# Side-chain changes in a minibinder against a Streptomycetaceae ATP-binding protein

The starting design is a 66-residue minibinder that lays two helices and their connecting loop against a largely helical surface. That surface belongs to an ATP-binding protein from Streptomycetaceae, possibly represented here by a single domain.

Target: MGMDTVEAGRCRGRRPVPAQEESWTLSYRPEAPAEARRLTKEALRRWQVPAVTADGVLLVVSELVTNAFEYARPPIVLHVDRDRGTGQVRVEVTDGGPAPSVGEWAASCGDCEHGRGLTIVDQVASAHGDRWETGRATHWAELAPAA

Starting design: PSAAEREAEAVYAEYPDLGLYAKFALKLGPRGREQILRRLRRYDRIDDPRVRAVVEAIRERIRANQ

Predicted complex (target, then binder):
Amino acid sequence: MGMDTVEAGRCRGRRPVPAQEESWTLSYRPEAPAEARRLTKEALRRWQVPAVTADGVLLVVSELVTNAFEYARPPIVLHVDRDRGTGQVRVEVTDGGPAPSVGEWAASCGDCEHGRGLTIVDQVASAHGDRWETGRATHWAELAPAA
Amino acid sequence: PSAAEREAEAVYAEYPDLGLYAKFALKLGPRGREQILRRLRRYDRIDDPRVRAVVEAIRERIRANQ
Repeated sequence: MGMDTVEAGRCRGRRPVPAQEESWTLSYRPEAPAEARRLTKEALRRWQVPAVTADGVLLVVSELVTNAFEYARPPIVLHVDRDRGTGQVRVEVTDGGPAPSVGEWAASCGDCEHGRGLTIVDQVASAHGDRWETGRATHWAELAPAA
Repeated sequence: PSAAEREAEAVYAEYPDLGLYAKFALKLGPRGREQILRRLRRYDRIDDPRVRAVVEAIRERIRANQ
């Protein structure tokens, strides 16, 4: 498995063909999940993501953004990309980390942090996880294409 | 389409997440269904009998499949 395809980039076969991607900073308001879903739906339509996969992506976006809006600090940034080579869709929601005062009532957020307790996301996404950066948390999910 | 179907479609147009919850209520396991129930509580404050009917239909379906 040496070099597979290098025409478009520096990658050694790990990098797919150029990805379709969008990022948005969401308003920190109650309509943020609806805003996120609308923006994502438009992107998925432009990328011709099949409806069954798009529905799963939209549900995951709704869950991740709702959690960030309710339990985390702003800013909340939504990133969605599609790997044109595989058709996989990846969703990332980045926030400013958990809000301390909400954390005790978000003990049910432990469901989101158990891996198996990320309920809807765990049952819809093919993979999901978190990563930490300088004072920020990113919650991501990947959905395998139906086609 | 039936009057009930038109009413549900109008609700989904105004509250798209309800349409997603309805679609996935039968596809998720018990923990996912519990999460949907938690999300549905947000619609309890909406004083619209059409919204209430959709929310209760989803709740009934989930409860029946405990």

From the binder's second helix, L20, Y21 and F24 gather around target L59, while D17 and K23 form salt bridges with target R37 and D55. In the loop, L28 and the backbone of G29 meet target Q123. From the third helix, Q35 rests on target I120, and R39 pairs with target E63 and E70. All structures and outcomes described here are model predictions, and none has been checked by experiment.

## 1. Candidate R38E + R39I

Binder R38 only grazes target D111, whereas R39 supplements its salt bridges by lying against target T66 and hydrogen bonding to N67. Replacing them with glutamate and isoleucine scores below the starting design, which is retained.

E38 finds no lasting partner, I39 rests on target R116, and binder Y21 gains a hydrogen bond to target E63. These contacts probably fail to repay the lost charge pairing, though either mutation may contribute.

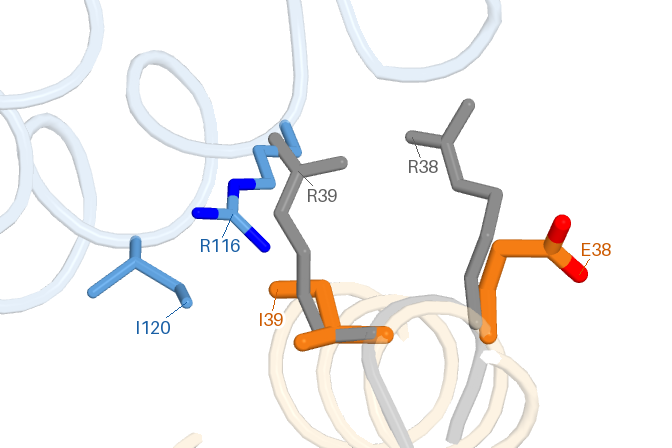
R39I and R38E near target R116 and I120, with the old binder overlaid on the new pose; old side chains are gray, new ones orange and target residues blue. Dashes in these pictures mark polar contacts in a single prediction; the text follows the consensus of the predictions, so the two can differ.

## 2. Candidate Y21E + R42V

In the binder, Y21 lies against target L59, and R42 brushes target T66. Together the mutations are predicted to diminish binding sharply and are dropped.

No reliable placement emerges. Glutamate would replace an aromatic contact with a negative charge near target E63, a plausible penalty that cannot be separated from the effect of R42V.

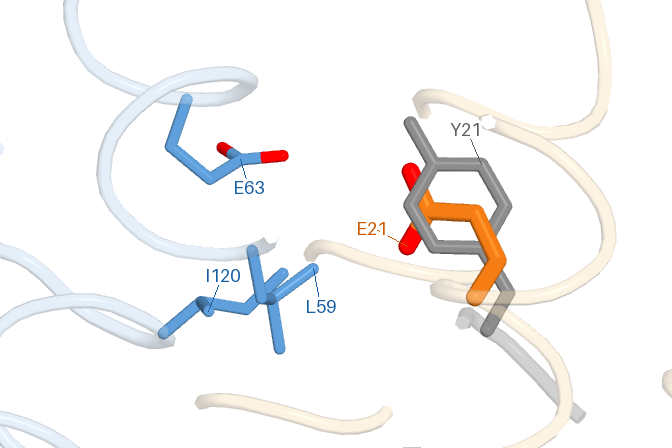
Y21E, overlaid on the earlier design's pose, with target L59, E63 and I120.

## 3. Candidate R31S

Binder R31, early in the third helix, makes only glancing contact with target T119 and Q123. Serine here scores above the starting design, and this candidate becomes the best design so far.

S31 hydrogen bonds to target Q123, which the binder's loop already engages. A short hydroxyl side chain probably makes a defined contact here more readily than a long, flexible arginine.

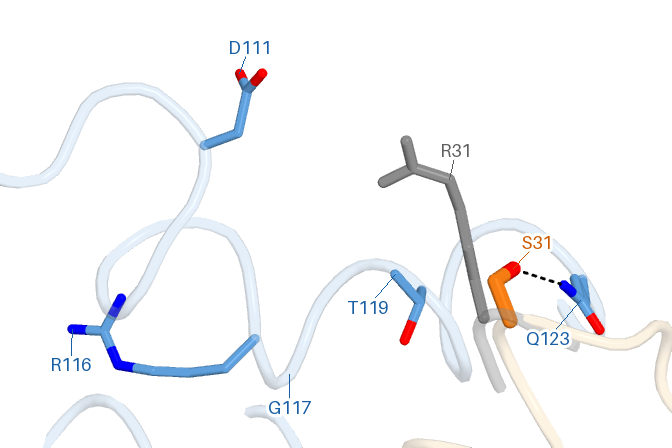
R31S with target D111, R116, G117, T119 and Q123.

## 4. Candidate P16K + L28I

Binder P16 sits at the fringe of target R37, and L28 leans on target Q123. The pair is computed to be strongly unfavorable relative to the R31S design and is discarded.

The binder's position becomes uncertain. Lysine may be repelled by the target arginine, or isoleucine's branch near the backbone may fit the loop poorly.

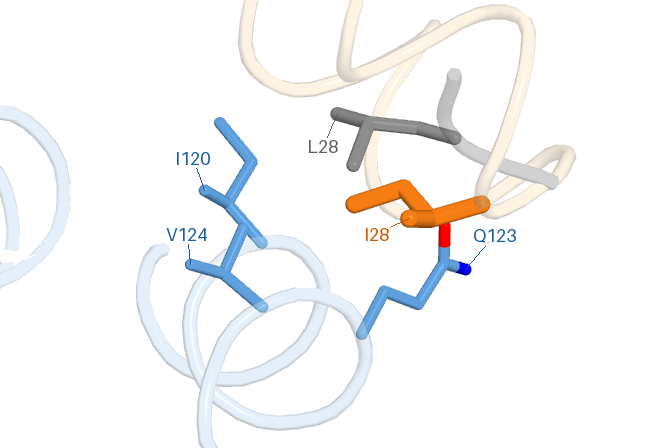
L28I, superposed on the earlier design's pose, with target I120, Q123 and V124.

## 5. Candidate P16V + Q35F

Valine replaces binder P16, at the edge of target R37, and phenylalanine replaces Q35, which rests on target I120. The candidate scores far below the best design so far and is set aside.

V16 still only skims target R37, while F35 reaches target E63 and G117 as well as I120. The contacts do not explain the decline, although a nonpolar ring covering the charged E63 could be costly.

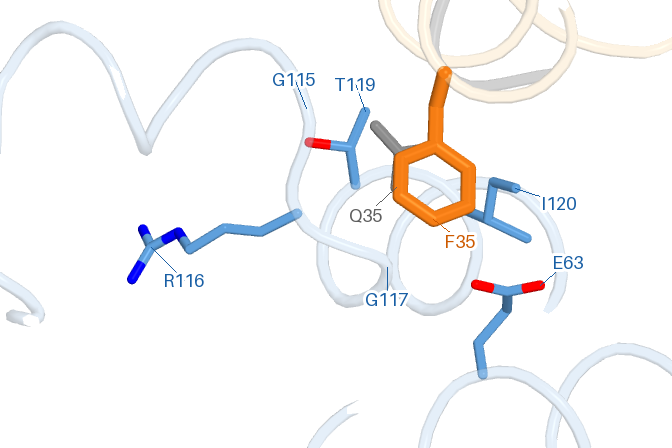
Q35F with target E63, G115, R116, G117, T119 and I120.

## 6. Candidate I36Q + R39S

Binder I36 lightly touches target I120, and in the R31S design R39 has a salt bridge to target E63. Predicted binding diminishes greatly with the two mutations, so neither is kept.

There is no dependable pose to inspect. Serine lacks the reach and charge to replace arginine, and glutamine may also disturb nonpolar packing around position 36.

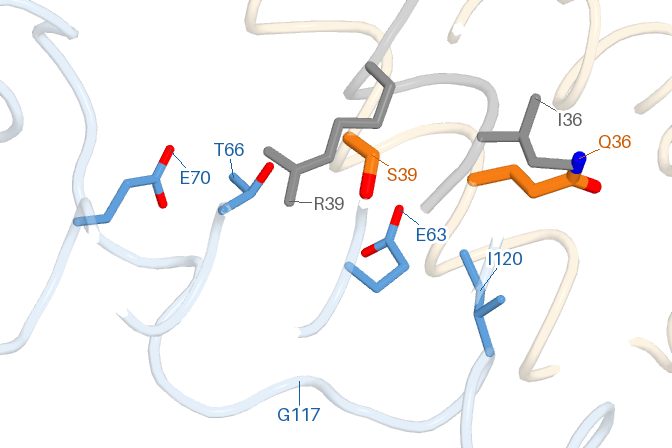
R39S and I36Q with target E63, T66, E70, G117 and I120.

## 7. Candidate P16H + D17S

While binder P16 hardly meets target R37, its neighbor D17 lies against that arginine, forms a salt bridge with it and hydrogen bonds to target S62. This combination is computed to be highly unfavorable, leaving the R31S design in place.

The complex has no well-defined arrangement. Losing the negative charge beside target R37 is one likely cause, and histidine's bulk is another.

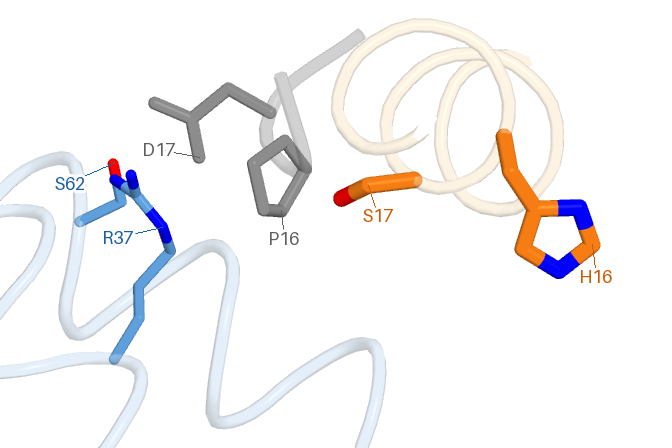
D17S and P16H, overlaid on the earlier design's pose, with target R37 and S62.

## 8. Candidate D44E

Binder D44, in the third helix, has no persistent contact with the target. Lengthening it to glutamate scores about level with the best design so far, and the mutation is not adopted.

E44 likewise stays clear of the target, as might be expected when the charge is preserved and the side chain grows by just one carbon.

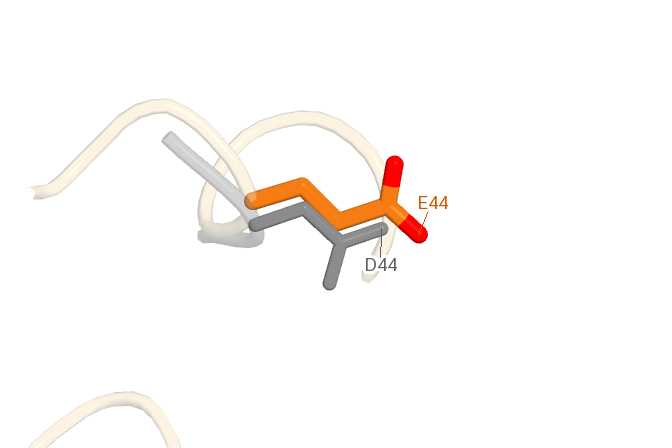
D44E, with no target residue near enough to be drawn.

## 9. Candidate D17Q + L20W

Binder D17 engages target R37 and S62, and L20 nestles against target D55, L58 and L59. Mutating both is predicted to diminish binding severely, and the R31S design stands.

No convincing pose remains. Glutamine cannot form the salt bridge, and tryptophan may be too large for the leucine's space; either could be responsible.

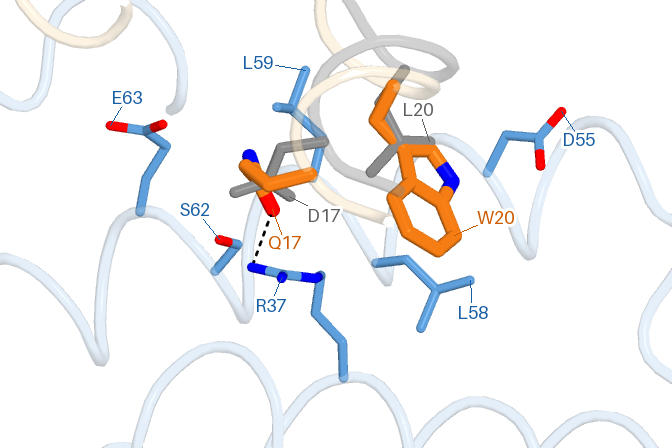
L20W and D17Q with target R37, D55, L58, L59, S62 and E63.

## 10. Candidate K23L + F24A

Binder K23 lies along target D55 and pairs with its charge, while F24 covers target D55, G56, L59 and V124. Falling far below the best design so far in score, the candidate is rejected.

The binder cannot be placed with confidence. The mutations remove a positive charge and an aromatic ring from the same patch, which probably costs both electrostatic attraction and nonpolar contact.

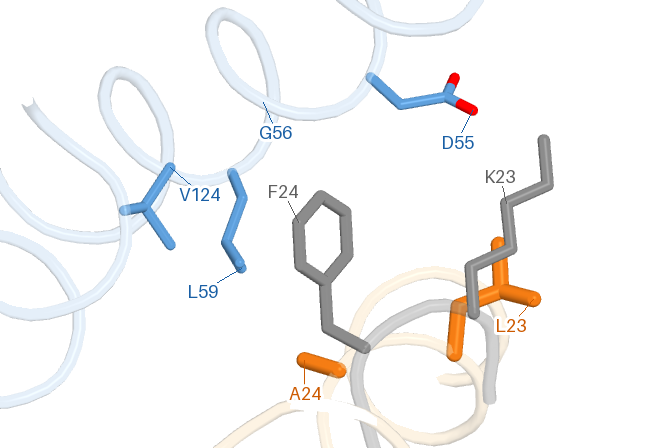
F24A and K23L with target D55, G56, L59 and V124.

## 11. Candidate Y21L + R39S

The residues replaced are binder Y21, against target L59, and R39, paired with target E63. The computed effect is markedly unfavorable, and both are left as they were.

Again the pose is unresolved. Leucine preserves nonpolar character but may not match the ring's shape. Every candidate so far lacking R39 has scored lower, suggesting that its charge matters, though each carries a second mutation.

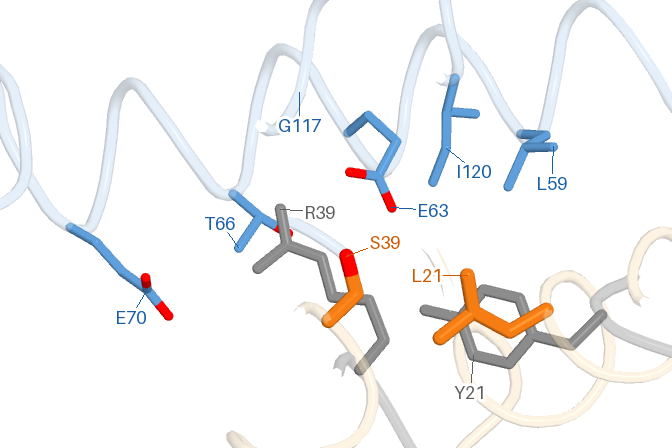
R39S and Y21L with target L59, E63, T66, E70, G117 and I120.

## 12. Candidate F24V

Binder F24, which spans target D55, G56, L59 and V124, is changed alone to valine. The result scores far below the R31S design and is not carried forward.

No trustworthy pose is found, and here the loss belongs to one position. Target G56 has no side chain, probably leaving a shallow hollow that phenylalanine covers and valine cannot. Valine is also less suited to a helix.

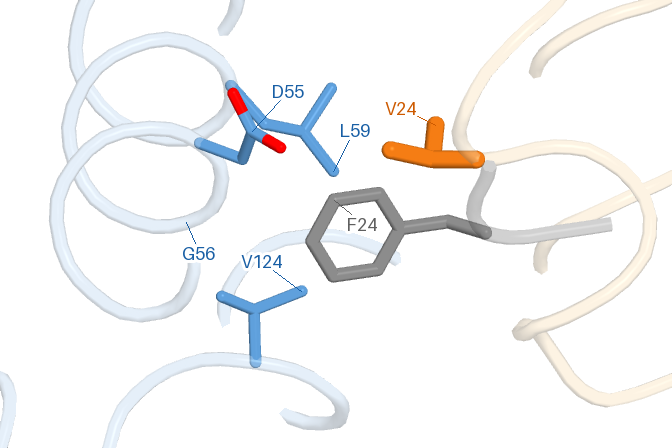
F24V with target D55, G56, L59 and V124.

## 13. Candidate D17N + F24L

Asparagine replaces binder D17, the partner of target R37 and S62, and leucine replaces F24 on the patch around target L59 and V124. Binding is predicted to diminish steeply, so the best design so far is unchanged.

These conservative mutations leave the binder without a settled position. Asparagine keeps the shape but loses the charge, and leucine stays nonpolar but loses the flat ring. Either loss might suffice.

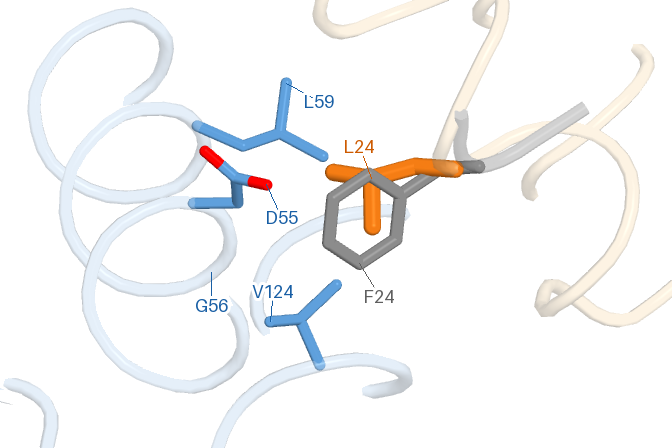
F24L, laid over the earlier design's pose, with target D55, G56, L59 and V124.

## 14. Candidate S31V + I36F

Binder S31 hydrogen bonds to target Q123, and I36 just reaches target I120. The double mutation is computed to be very unfavorable and is abandoned.

Its pose is unreliable. Valine cannot make the serine's hydrogen bond, but the starting design sits on the target without that bond, so crowding by F36 or valine's branched shape may also matter.

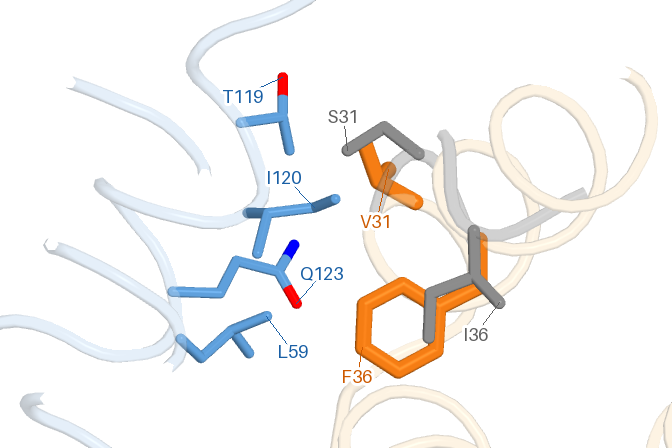
S31V and I36F with target L59, T119, I120 and Q123.

## 15. Candidate P16G + D44E

Binder P16 grazes target R37, while D44 lies away from the interface. The pair is predicted to boost binding over the R31S design, and both mutations enter the best design so far.

G16 remains marginal to target R37, E44 makes no stable contact, and binder D17 loses its hydrogen bond to target S62. Because D44E alone changes little, P16G is the likelier source of the gain. The contacts do not account for it, but glycine may let the start of the helix relax in a way that proline, lysine, valine and histidine do not.

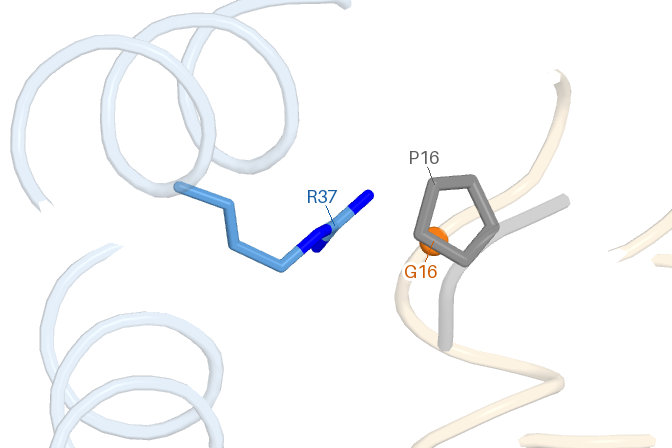
P16G beside target R37.

## 16. Candidate Y15H + I46D

Binder Y15 and I46 both lie in loops, without sustained target contact. With histidine and aspartate in their places, the candidate scores above the best design so far, and both mutations are kept.

Neither new residue engages the target steadily, so contacts offer no explanation. An effect on the binder's own conformation is possible, but cannot be assigned to either mutation.

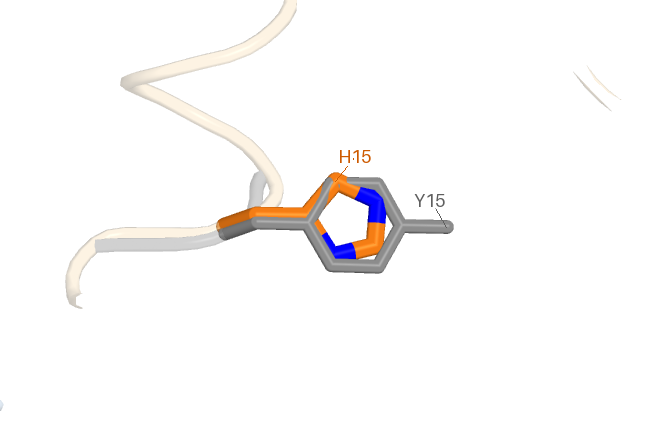
Y15H, with no target residue close enough to be shown.

## What the target wants from a binder

The best design overall carries Y15H, P16G, R31S, D44E and I46D. It scores far above the starting design, and its interface is predicted with confidence.

Final design: PSAAEREAEAVYAEHGDLGLYAKFALKLGPSGREQILRRLRRYERDDDPRVRAVVEAIRERIRANQ

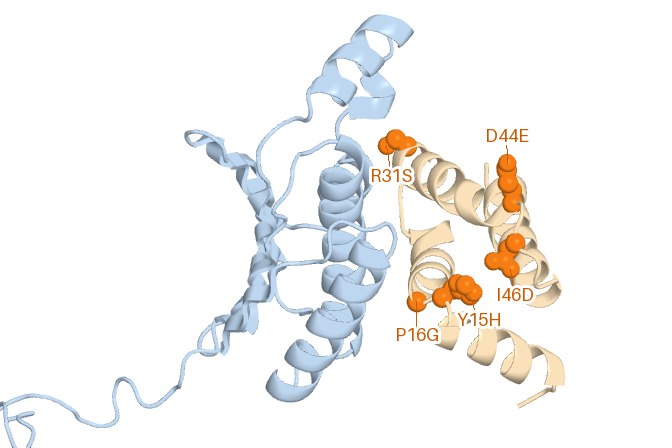
The whole final complex, with the target pale blue, the binder pale orange and side chains that differ from the start as orange spheres.

The predictions favor a nonpolar core of binder L20, Y21 and F24 around target L59. The evidence is most direct for a large ring at position 24, where valine alone is strongly unfavorable.

Around this core, they favor positive side chains facing the target's acids: binder K23 for target D55, and R39 for target E63 and E70. Aspartate also appears preferable at binder position 17, although in the final design it only rests against target R37, without the earlier salt bridge. Support for these charges comes solely from paired mutations. Near target Q123, a small hydrogen-bonding residue at binder position 31 complements L28 and the G29 backbone, while Q35 covers target I120 and glycine seems to suit position 16.

On this computed evidence, a binder should avoid losing either aromatic ring, neutralizing the interface charges, or placing bulky aromatics at positions 20, 35 and 36.